User: What surface of the target does this binder cover? The target is an archaeal hemerythrin-like domain-containing protein, and the binder is an 87-residue minibinder.

Target: MVTINELMIQEHIKLLRLLSEIGEKQQTDFFITKTLLNKFREAVQRHFFQEETIIFERVIKVRGKKDLIRLIKEHKEINELIDKIEKDIDFNLSPKIDNLKIVFINHSRFETETFYPRLDKELNNKIKIRLS

Starting binder: QSRLVREALAILRREGFIRPDSELQSVEEFGDGSFRATFRRRDDDGDLERVRIAARVFGGNLYIFAVRDPEDDDDDFELFFAQRRLR

Structure prediction before any mutation:
């Protein structure tokens, strides 16, 4: 049986791989860097949409709101960092990819090491996940 | 209107996540092309069950996220995630 945490770990691995590729290309080819950034933006916004529309609304009934406020604030910060990096690329400025990586890694670790394991425990034997 | 809504609901019905006796309670469409919808039904035991749906297009694919959320806390809830290429 797949847990919410296991599903999110797989998504975070894919997102971190994209961030690593962006970091590798940022000094070499800004067209490739922008293409990878757009892939990351799409994937992370999809990930945030899944969390904010379905998972977080259920969680607010089960857990306190403090963790959710933090997570939503971090989603906003990540989106703002992506926007700034895109602007820097568009103006031929050196983008600050390291800040995005740091923020996303810290966000990902909180979700997978603290938030989702606690949620899975609180919902133990009450969760079925179907992937199609 | 909602070509997106109809396609997402058709998928959910075909997959059996929304049952034929489910009643549409609400649908809300947003400017970013996403939508949310809620269905409700009573199961054979008379218990209320709610399905909440969110869907959006990313990169030419329709992503559907749904939860079946029984009113009774003792019952399981079910998450549904689907991805379909748009043509």
């Amino acid at each position: 049986m797949v847990t919410i945490n296991e599903l999110m770990i797989q998504e975070h691995i894919k997102l971190l791989r994209l961030l690593s590729e962006i970091g590798e290309k940022q000094q070499t080819d800004f067209f490739i860097t922008k293409t990878l950034l757009n892939k990351f933006r799409e994937a992370v916004q999809r990930h945030f949409f899944q969390e904010e529309t379905i998972i977080f609304e259920r969680v607010i009934k089960v857990r306190g709101k403090k963790d959710l406020i933090r997570l939503i604030k971090e989603h906003k910060e990540i989106n703002e960092l992506i926007d700034k990096i895109e602007k820097d690329i568009d103006f031929n400025l050196s983008p600050k990819i390291d800040n995005l990586k740091i923020v996303f890694i810290n966000h990902s670790r909180f979700e997978t090491e603290t938030f989702y394991p606690r949620l899975d425990k609180e919902l133990n034997n009450k969760i079925k996940i179907r992937l199609s | 209107q909602s070509r997106l809504v109809r396609e997402a609901l058709a998928i959910l019905r075909r997959e059996g996540f929304i049952r034929p006796d489910s009643e549409l309670q609400s649908v809300e469409e947003f400017g970013d092309g996403s939508f949310r919808a809620t269905f409700r039904r009573r199961d054979d035991d008379g218990d209320l069950e709610r399905v909440r749906i969110a869907a959006r297009v990313f990169g030419g694919n329709l992503y559907i996220f749904a939860v079946r959320d029984p009113e009774d806390d003792d019952d399981d809830f079910e998450l549904f995630f689907a991805q379909r290429r748009l043509r």

Advisor: It covers a helical face and a neighboring strand. The binder's sheet lies across target F49, Q50, T53 and I54, with charged R46, E57 and R58 nearby, while its fifth strand pairs with the target backbone from K126 to S132. Every structure and binding effect described here is computed, not measured.

User: The first step makes the binder replacements F65I and L79G. What happens?

Advisor: Predicted binding is much weaker. I65 keeps the contacts with target F49 and Q50 and adds T53 and I54. G79 preserves the backbone hydrogen bonds but has no side chain to meet target I4 and I129. Lost hydrophobic contact and a more flexible strand are plausible costs, though the replacements are not tested separately.

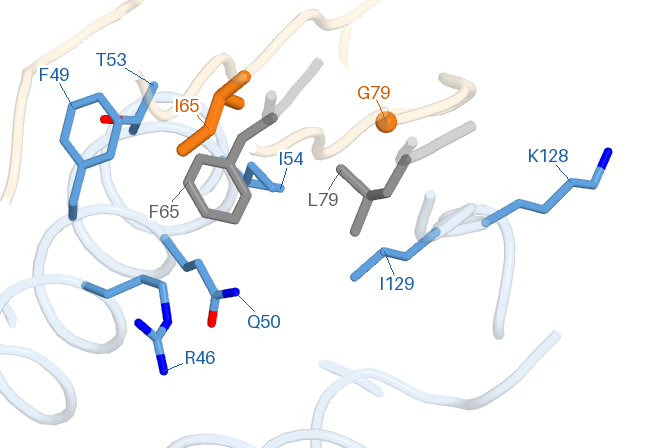
F65I and L79G near target F49, Q50, I54 and I129, with old side chains gray, new ones orange and target residues blue. Throughout, dashed lines are the polar contacts of just the one model drawn; the text goes by what most predictions agree on, which may be fewer bonds.

User: What about S34G with D75N?

Advisor: Predicted binding is essentially unchanged, so the starting design remains the parent sequence. Position 34 loses its contact with target F49, but binder F30 picks one up, perhaps compensating. Loop position 75 only grazes target K126 with either side chain.

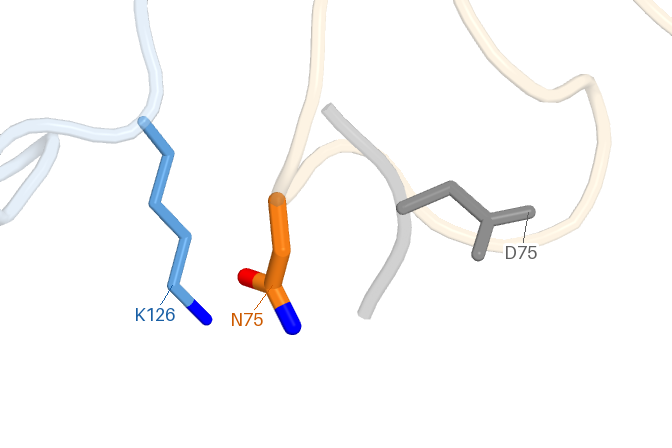
D75N beside target K126, with the old binder overlaid on the new pose.

User: And E78D with F81Y, both in the fifth strand?

Advisor: The calculation strongly disfavors them and cannot place the binder reliably. In the parent sequence, E78 forms a salt bridge with target R130, and F81 nestles among target L7, Q50, I129 and L131. Aspartate may fall short, or tyrosine's hydroxyl may not suit that largely nonpolar pocket.

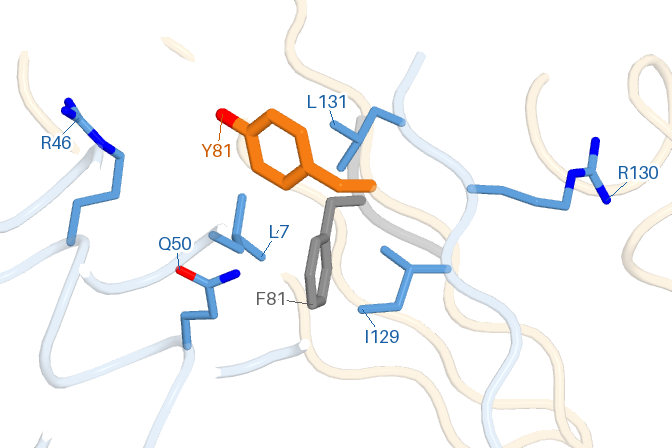
F81Y overlaid on the parent's pose near target L7, Q50, I129 and L131.

User: How do A54I and R68E fare?

Advisor: They are expected to hurt badly, and the binding mode becomes uncertain. Binder A54 sits against target F49, T53 and I54, where isoleucine may be too bulky. R68E looks helpful on paper, since it removes a positive charge near target R130, but any benefit is hidden.

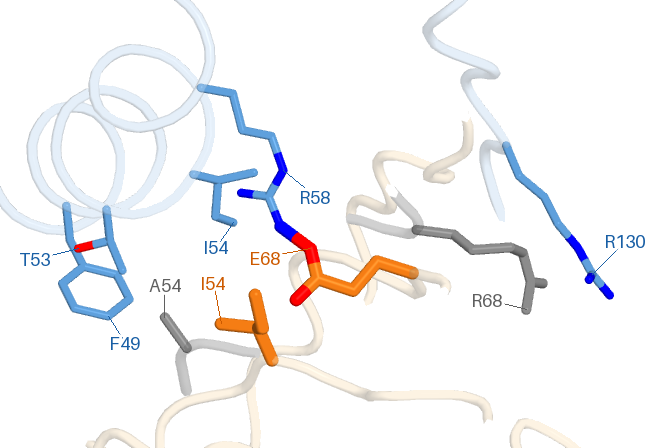
A54I and R68E with target F49, T53, I54 and R130.

User: What do R52H and I53E do in the third strand?

Advisor: Predicted binding drops sharply, with no dependable model of the complex. Binder R52 forms a salt bridge with target E57, which the shorter, mostly neutral histidine is unlikely to maintain. Binder I53 hardly meets the target, so a charge there might instead disturb the binder's fold.

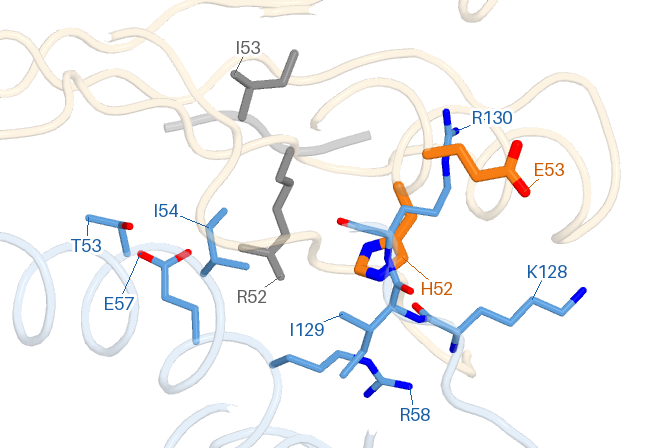
R52H and I53E overlaid on the parent's pose near target I54, E57 and R58.

User: What follows from D76V and F77V, where a loop enters the fifth strand?

Advisor: Predicted binding is stronger, and both replacements join the parent sequence. V76 gives up aspartate's salt bridge with target K128 but touches K126, I127 and K128. V77 sheds the ring's contacts with target R58, L123 and I127 while keeping backbone hydrogen bonds to K126 and K128. Valine favors extended strands, so the pair may steady the strand pairing.

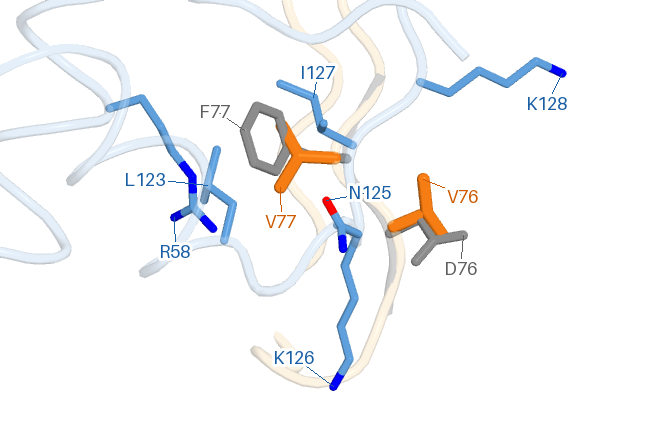
D76V and F77V beside target R58, L123, K126, I127 and K128.

User: How about R52M with D69S?

Advisor: This step is predicted to diminish binding greatly, and no trustworthy pose emerges. Binder R52 pairs with target E57, and D69 in the fourth strand pairs with target R58. Neutral side chains can form neither salt bridge, which suggests that matching these charges matters.

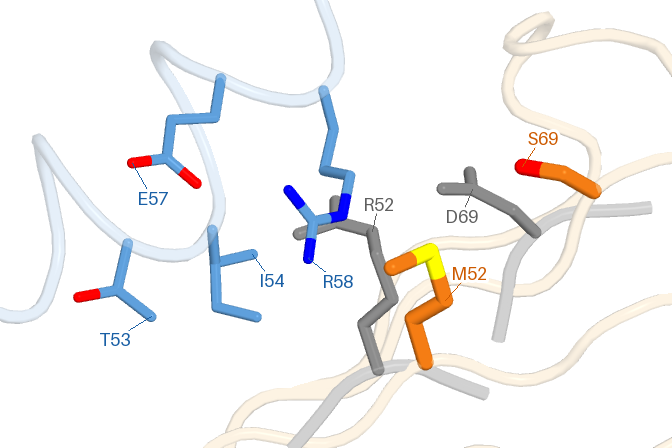
R52M and D69S near target E57 and R58.

User: And I53Y with L79I?

Advisor: Predicted binding is far weaker, with the binder's placement in doubt. Binder I53 only brushes target I54, whereas L79 rests against target I4, I127 and I129. Isoleucine branches closer to the backbone and may fit differently, or the tyrosine may strain the binder's fold.

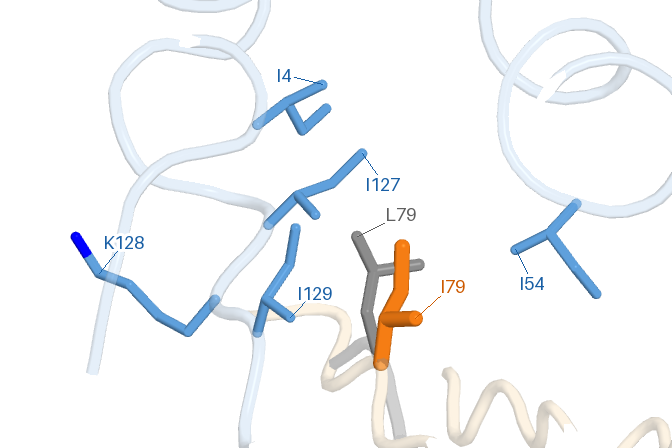
L79I among target I4, I127 and I129.

User: What is the effect of D74S and F81H?

Advisor: They are expected to hurt. Loop position 74 trades its salt bridge with target K126 for a hydrogen bond involving the backbone. H81 gains a hydrogen bond to target Q50 but loses contact with I129. A smaller, polar ring probably suits that pocket less well.

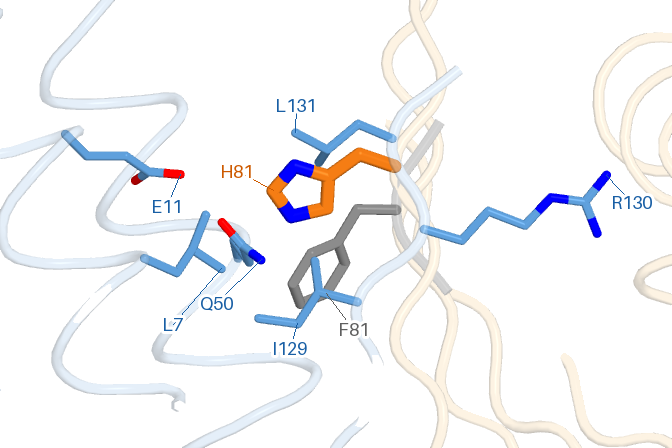
F81H near target L7, Q50, I129 and L131.

User: What about R50N and L79W?

Advisor: The pair is heavily disfavored by the calculation, and the pose is unresolved. Binder R50 has no lasting target contact. Suspicion therefore falls on tryptophan, which may be too large for leucine's place among target I4, I127 and I129.

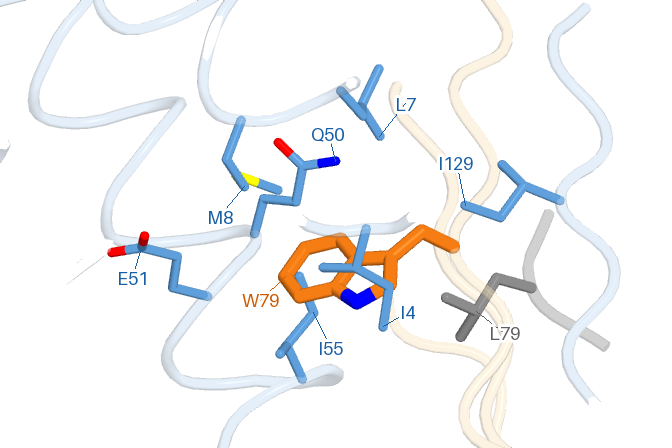
L79W overlaid on the parent's pose near target I4, L7 and I129.

User: R52K and D69E both conserve charge. How do they do?

Advisor: Predicted binding is weaker. The salt bridges to target E57 and R58 both survive, but binder V76 loses its contact with target K126, and V77 its backbone bond to that residue. The altered side-chain shapes may shift the binder, so charge alone seems insufficient.

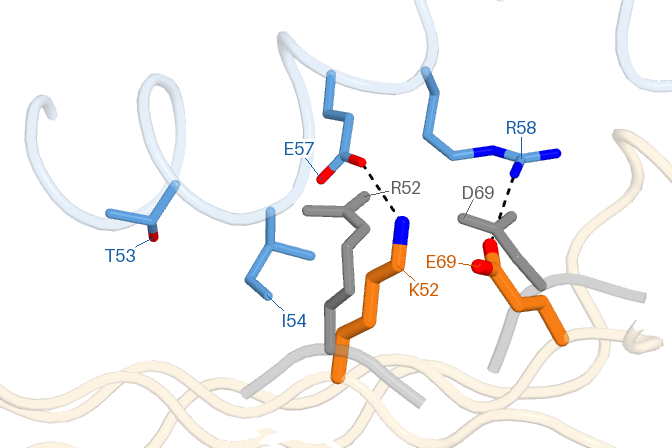
R52K and D69E with target E57 and R58.

User: And Y63V with D74E?

Advisor: These are predicted to diminish binding substantially. V63, in the fourth strand, still touches target R46, while E74 swaps the salt bridge with target K126 for a bond involving the backbone. Binder L79, F81 and A82 lose contacts with target I4, I129 and S132, respectively. The local changes do not readily explain that loosening.

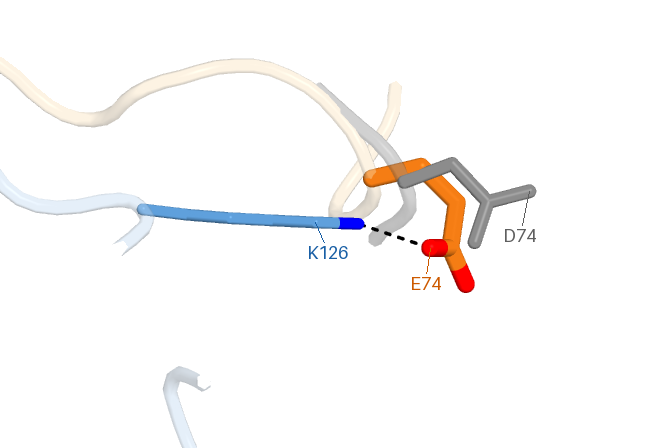
D74E beside target K126.

User: What happens with F17Y and Q83F?

Advisor: Predicted binding falls steeply, and the complex cannot be modelled with confidence. Binder F17, in a loop, only skims target R130, and Q83 only skims target S132. Such slight contacts leave the result unexplained.

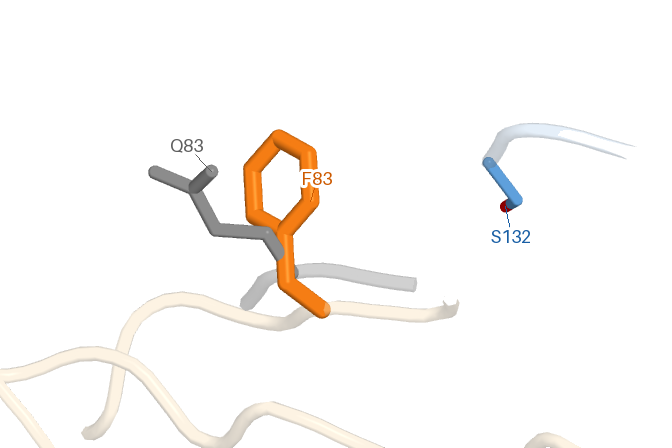
Q83F overlaid on the parent's pose beside target S132.

User: What if F81Y is paired with S34W?

Advisor: That is expected to hurt severely, and the pose is unreliable. Tryptophan adds considerable bulk where binder S34 meets target F49. Both variants carrying Y81 fare poorly, consistent with a hydroxyl being unwelcome near target L7, I129 and L131, although each includes another replacement.

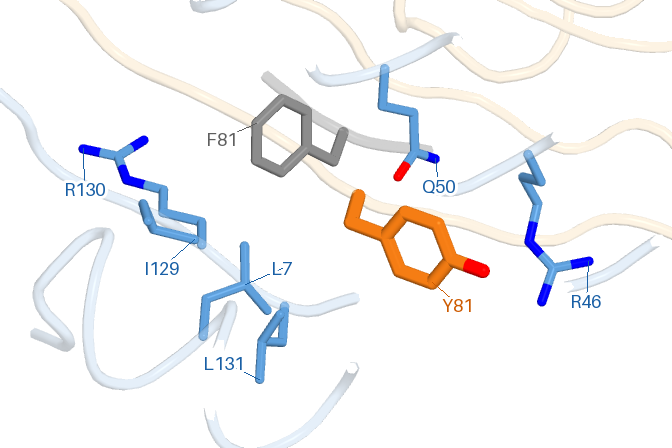
F81Y near target L7, Q50, I129 and L131.

User: How do F58Y and A66E fare?

Advisor: The calculation strongly disfavors this step and finds no convincing arrangement. Binder F58 lies against target Q45, R46 and F49, where a hydroxyl might not fit. Binder A66 scarcely reaches target I54, but a charge within the fourth strand could upset the fold.

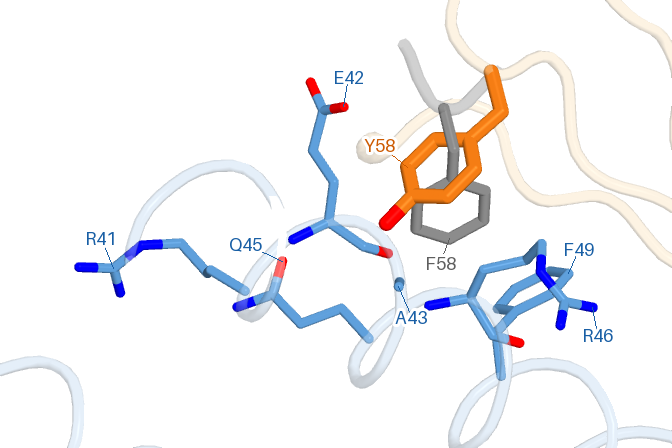
F58Y overlaid on the parent's pose near target Q45, R46 and F49.

User: And R36S with L79W?

Advisor: Predicted binding is much weaker, with no secure placement. Serine probably cannot reach target T53 as binder R36 does from the second strand. Tryptophan again may crowd target I4, I127 and I129. Every replacement of L79 so far belongs to a poorly faring pair, hinting that leucine's shape matters.

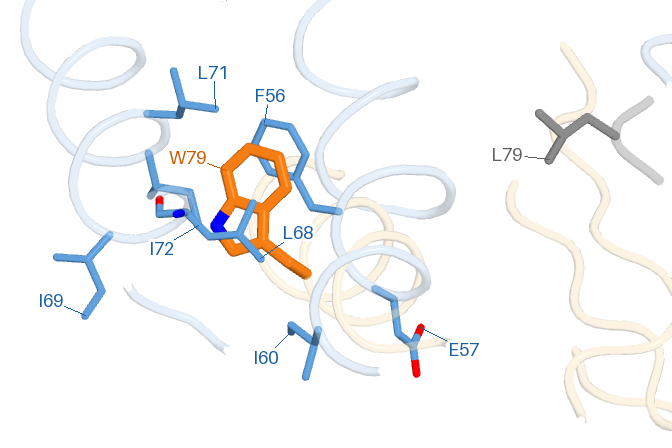
L79W overlaid on the parent's pose, with target F56, E57 and I60 among the residues drawn.

User: What do F58D and G59Q do?

Advisor: They are predicted to diminish binding sharply, leaving the pose uncertain. Aspartate removes the ring that covers target Q45, R46 and F49. Binder G59 has little contact with target E42, but its loop may need glycine's flexibility to turn.

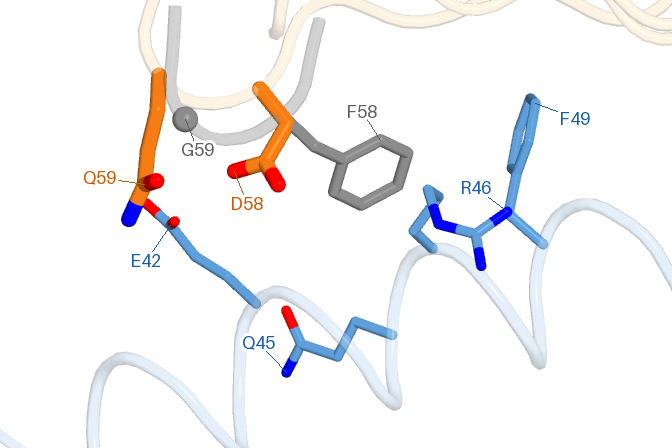
F58D and G59Q overlaid on the parent's pose near target E42, Q45, R46 and F49.

User: What about V77T with Q83P?

Advisor: Predicted binding is far weaker. T77 keeps the backbone bonds to target K126 and K128 and adds a hydrogen bond to R58. Position 83 still only grazes target S132, but binder R84 loses its bond to that residue's backbone. Proline, which is rigid and lacks an amide hydrogen, may distort the strand's end.

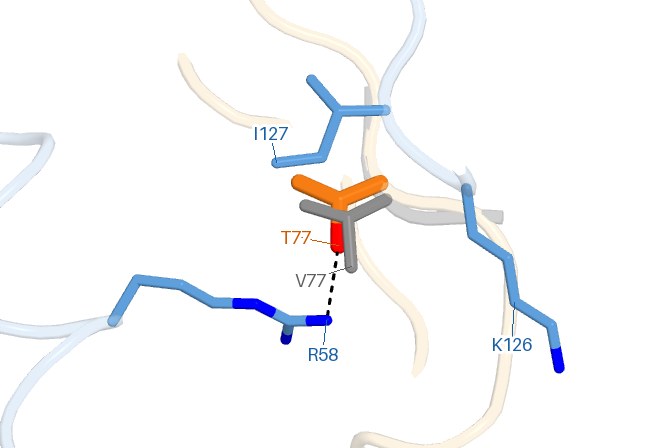
V77T near target R58, K126 and I127.

User: And V67A with D74G?

Advisor: They are predicted to boost binding, and both are carried forward. A67, in the fourth strand, still touches target I54, while G74 gives up the salt bridge with target K126. Binder F81 gains contacts with target I54 and I55, though binder A54 and L79 lose theirs with target I54 and I4, respectively. Alanine may make room for the ring, or glycine may relax the loop. The salt bridge appears dispensable, so its loss alone is unlikely to explain the D74S and D74E results.

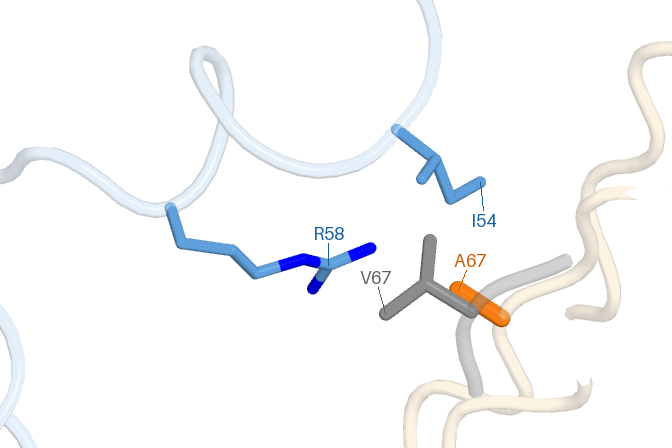
V67A beside target I54 and R58.

User: Which design comes out best overall?

Advisor: The one carrying V67A, D74G, D76V and F77V. Its predicted binding is much stronger than the starting design's, and its interface is modelled with confidence.

Final binder: QSRLVREALAILRREGFIRPDSELQSVEEFGDGSFRATFRRRDDDGDLERVRIAARVFGGNLYIFAARDPEDDGDVVELFFAQRRLR

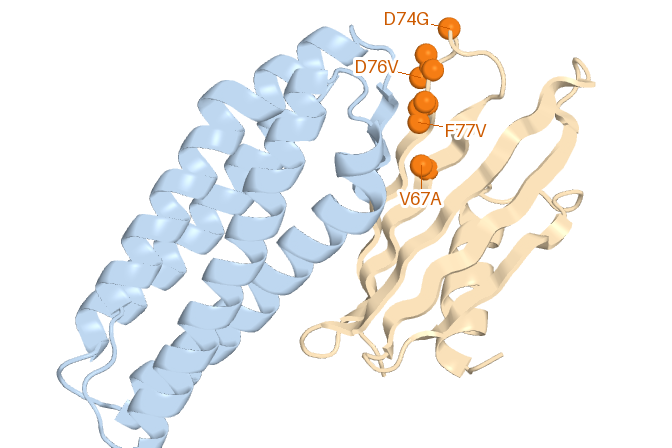
The final complex, with the target pale blue, the binder pale orange and side chains that differ from the start as orange spheres.

User: What does this target want from a binder?

Advisor: The predictions favor a strand that pairs with the target backbone from K126 to S132, with valines at binder positions 76 and 77. Leucine at 79 meets target I127 and I129, and phenylalanine at 81 fills the pocket lined by target L7, I54, I55, I129 and L131.

Across the helical face, they favor aromatic side chains at binder positions 58, 63 and 65, around target R46 and F49, and small alanines at 54 and 67. Binder R52 and D69 match target E57 and R58, while the loop can do without acids at 74 and 76.

They disfavor polar rings at binder position 81, replacing L79, adding bulk at 34 or 54, altering the R52 and D69 pair, and placing proline or new charges within these strands. Because every step changes two residues, the contribution of any single replacement remains an inference.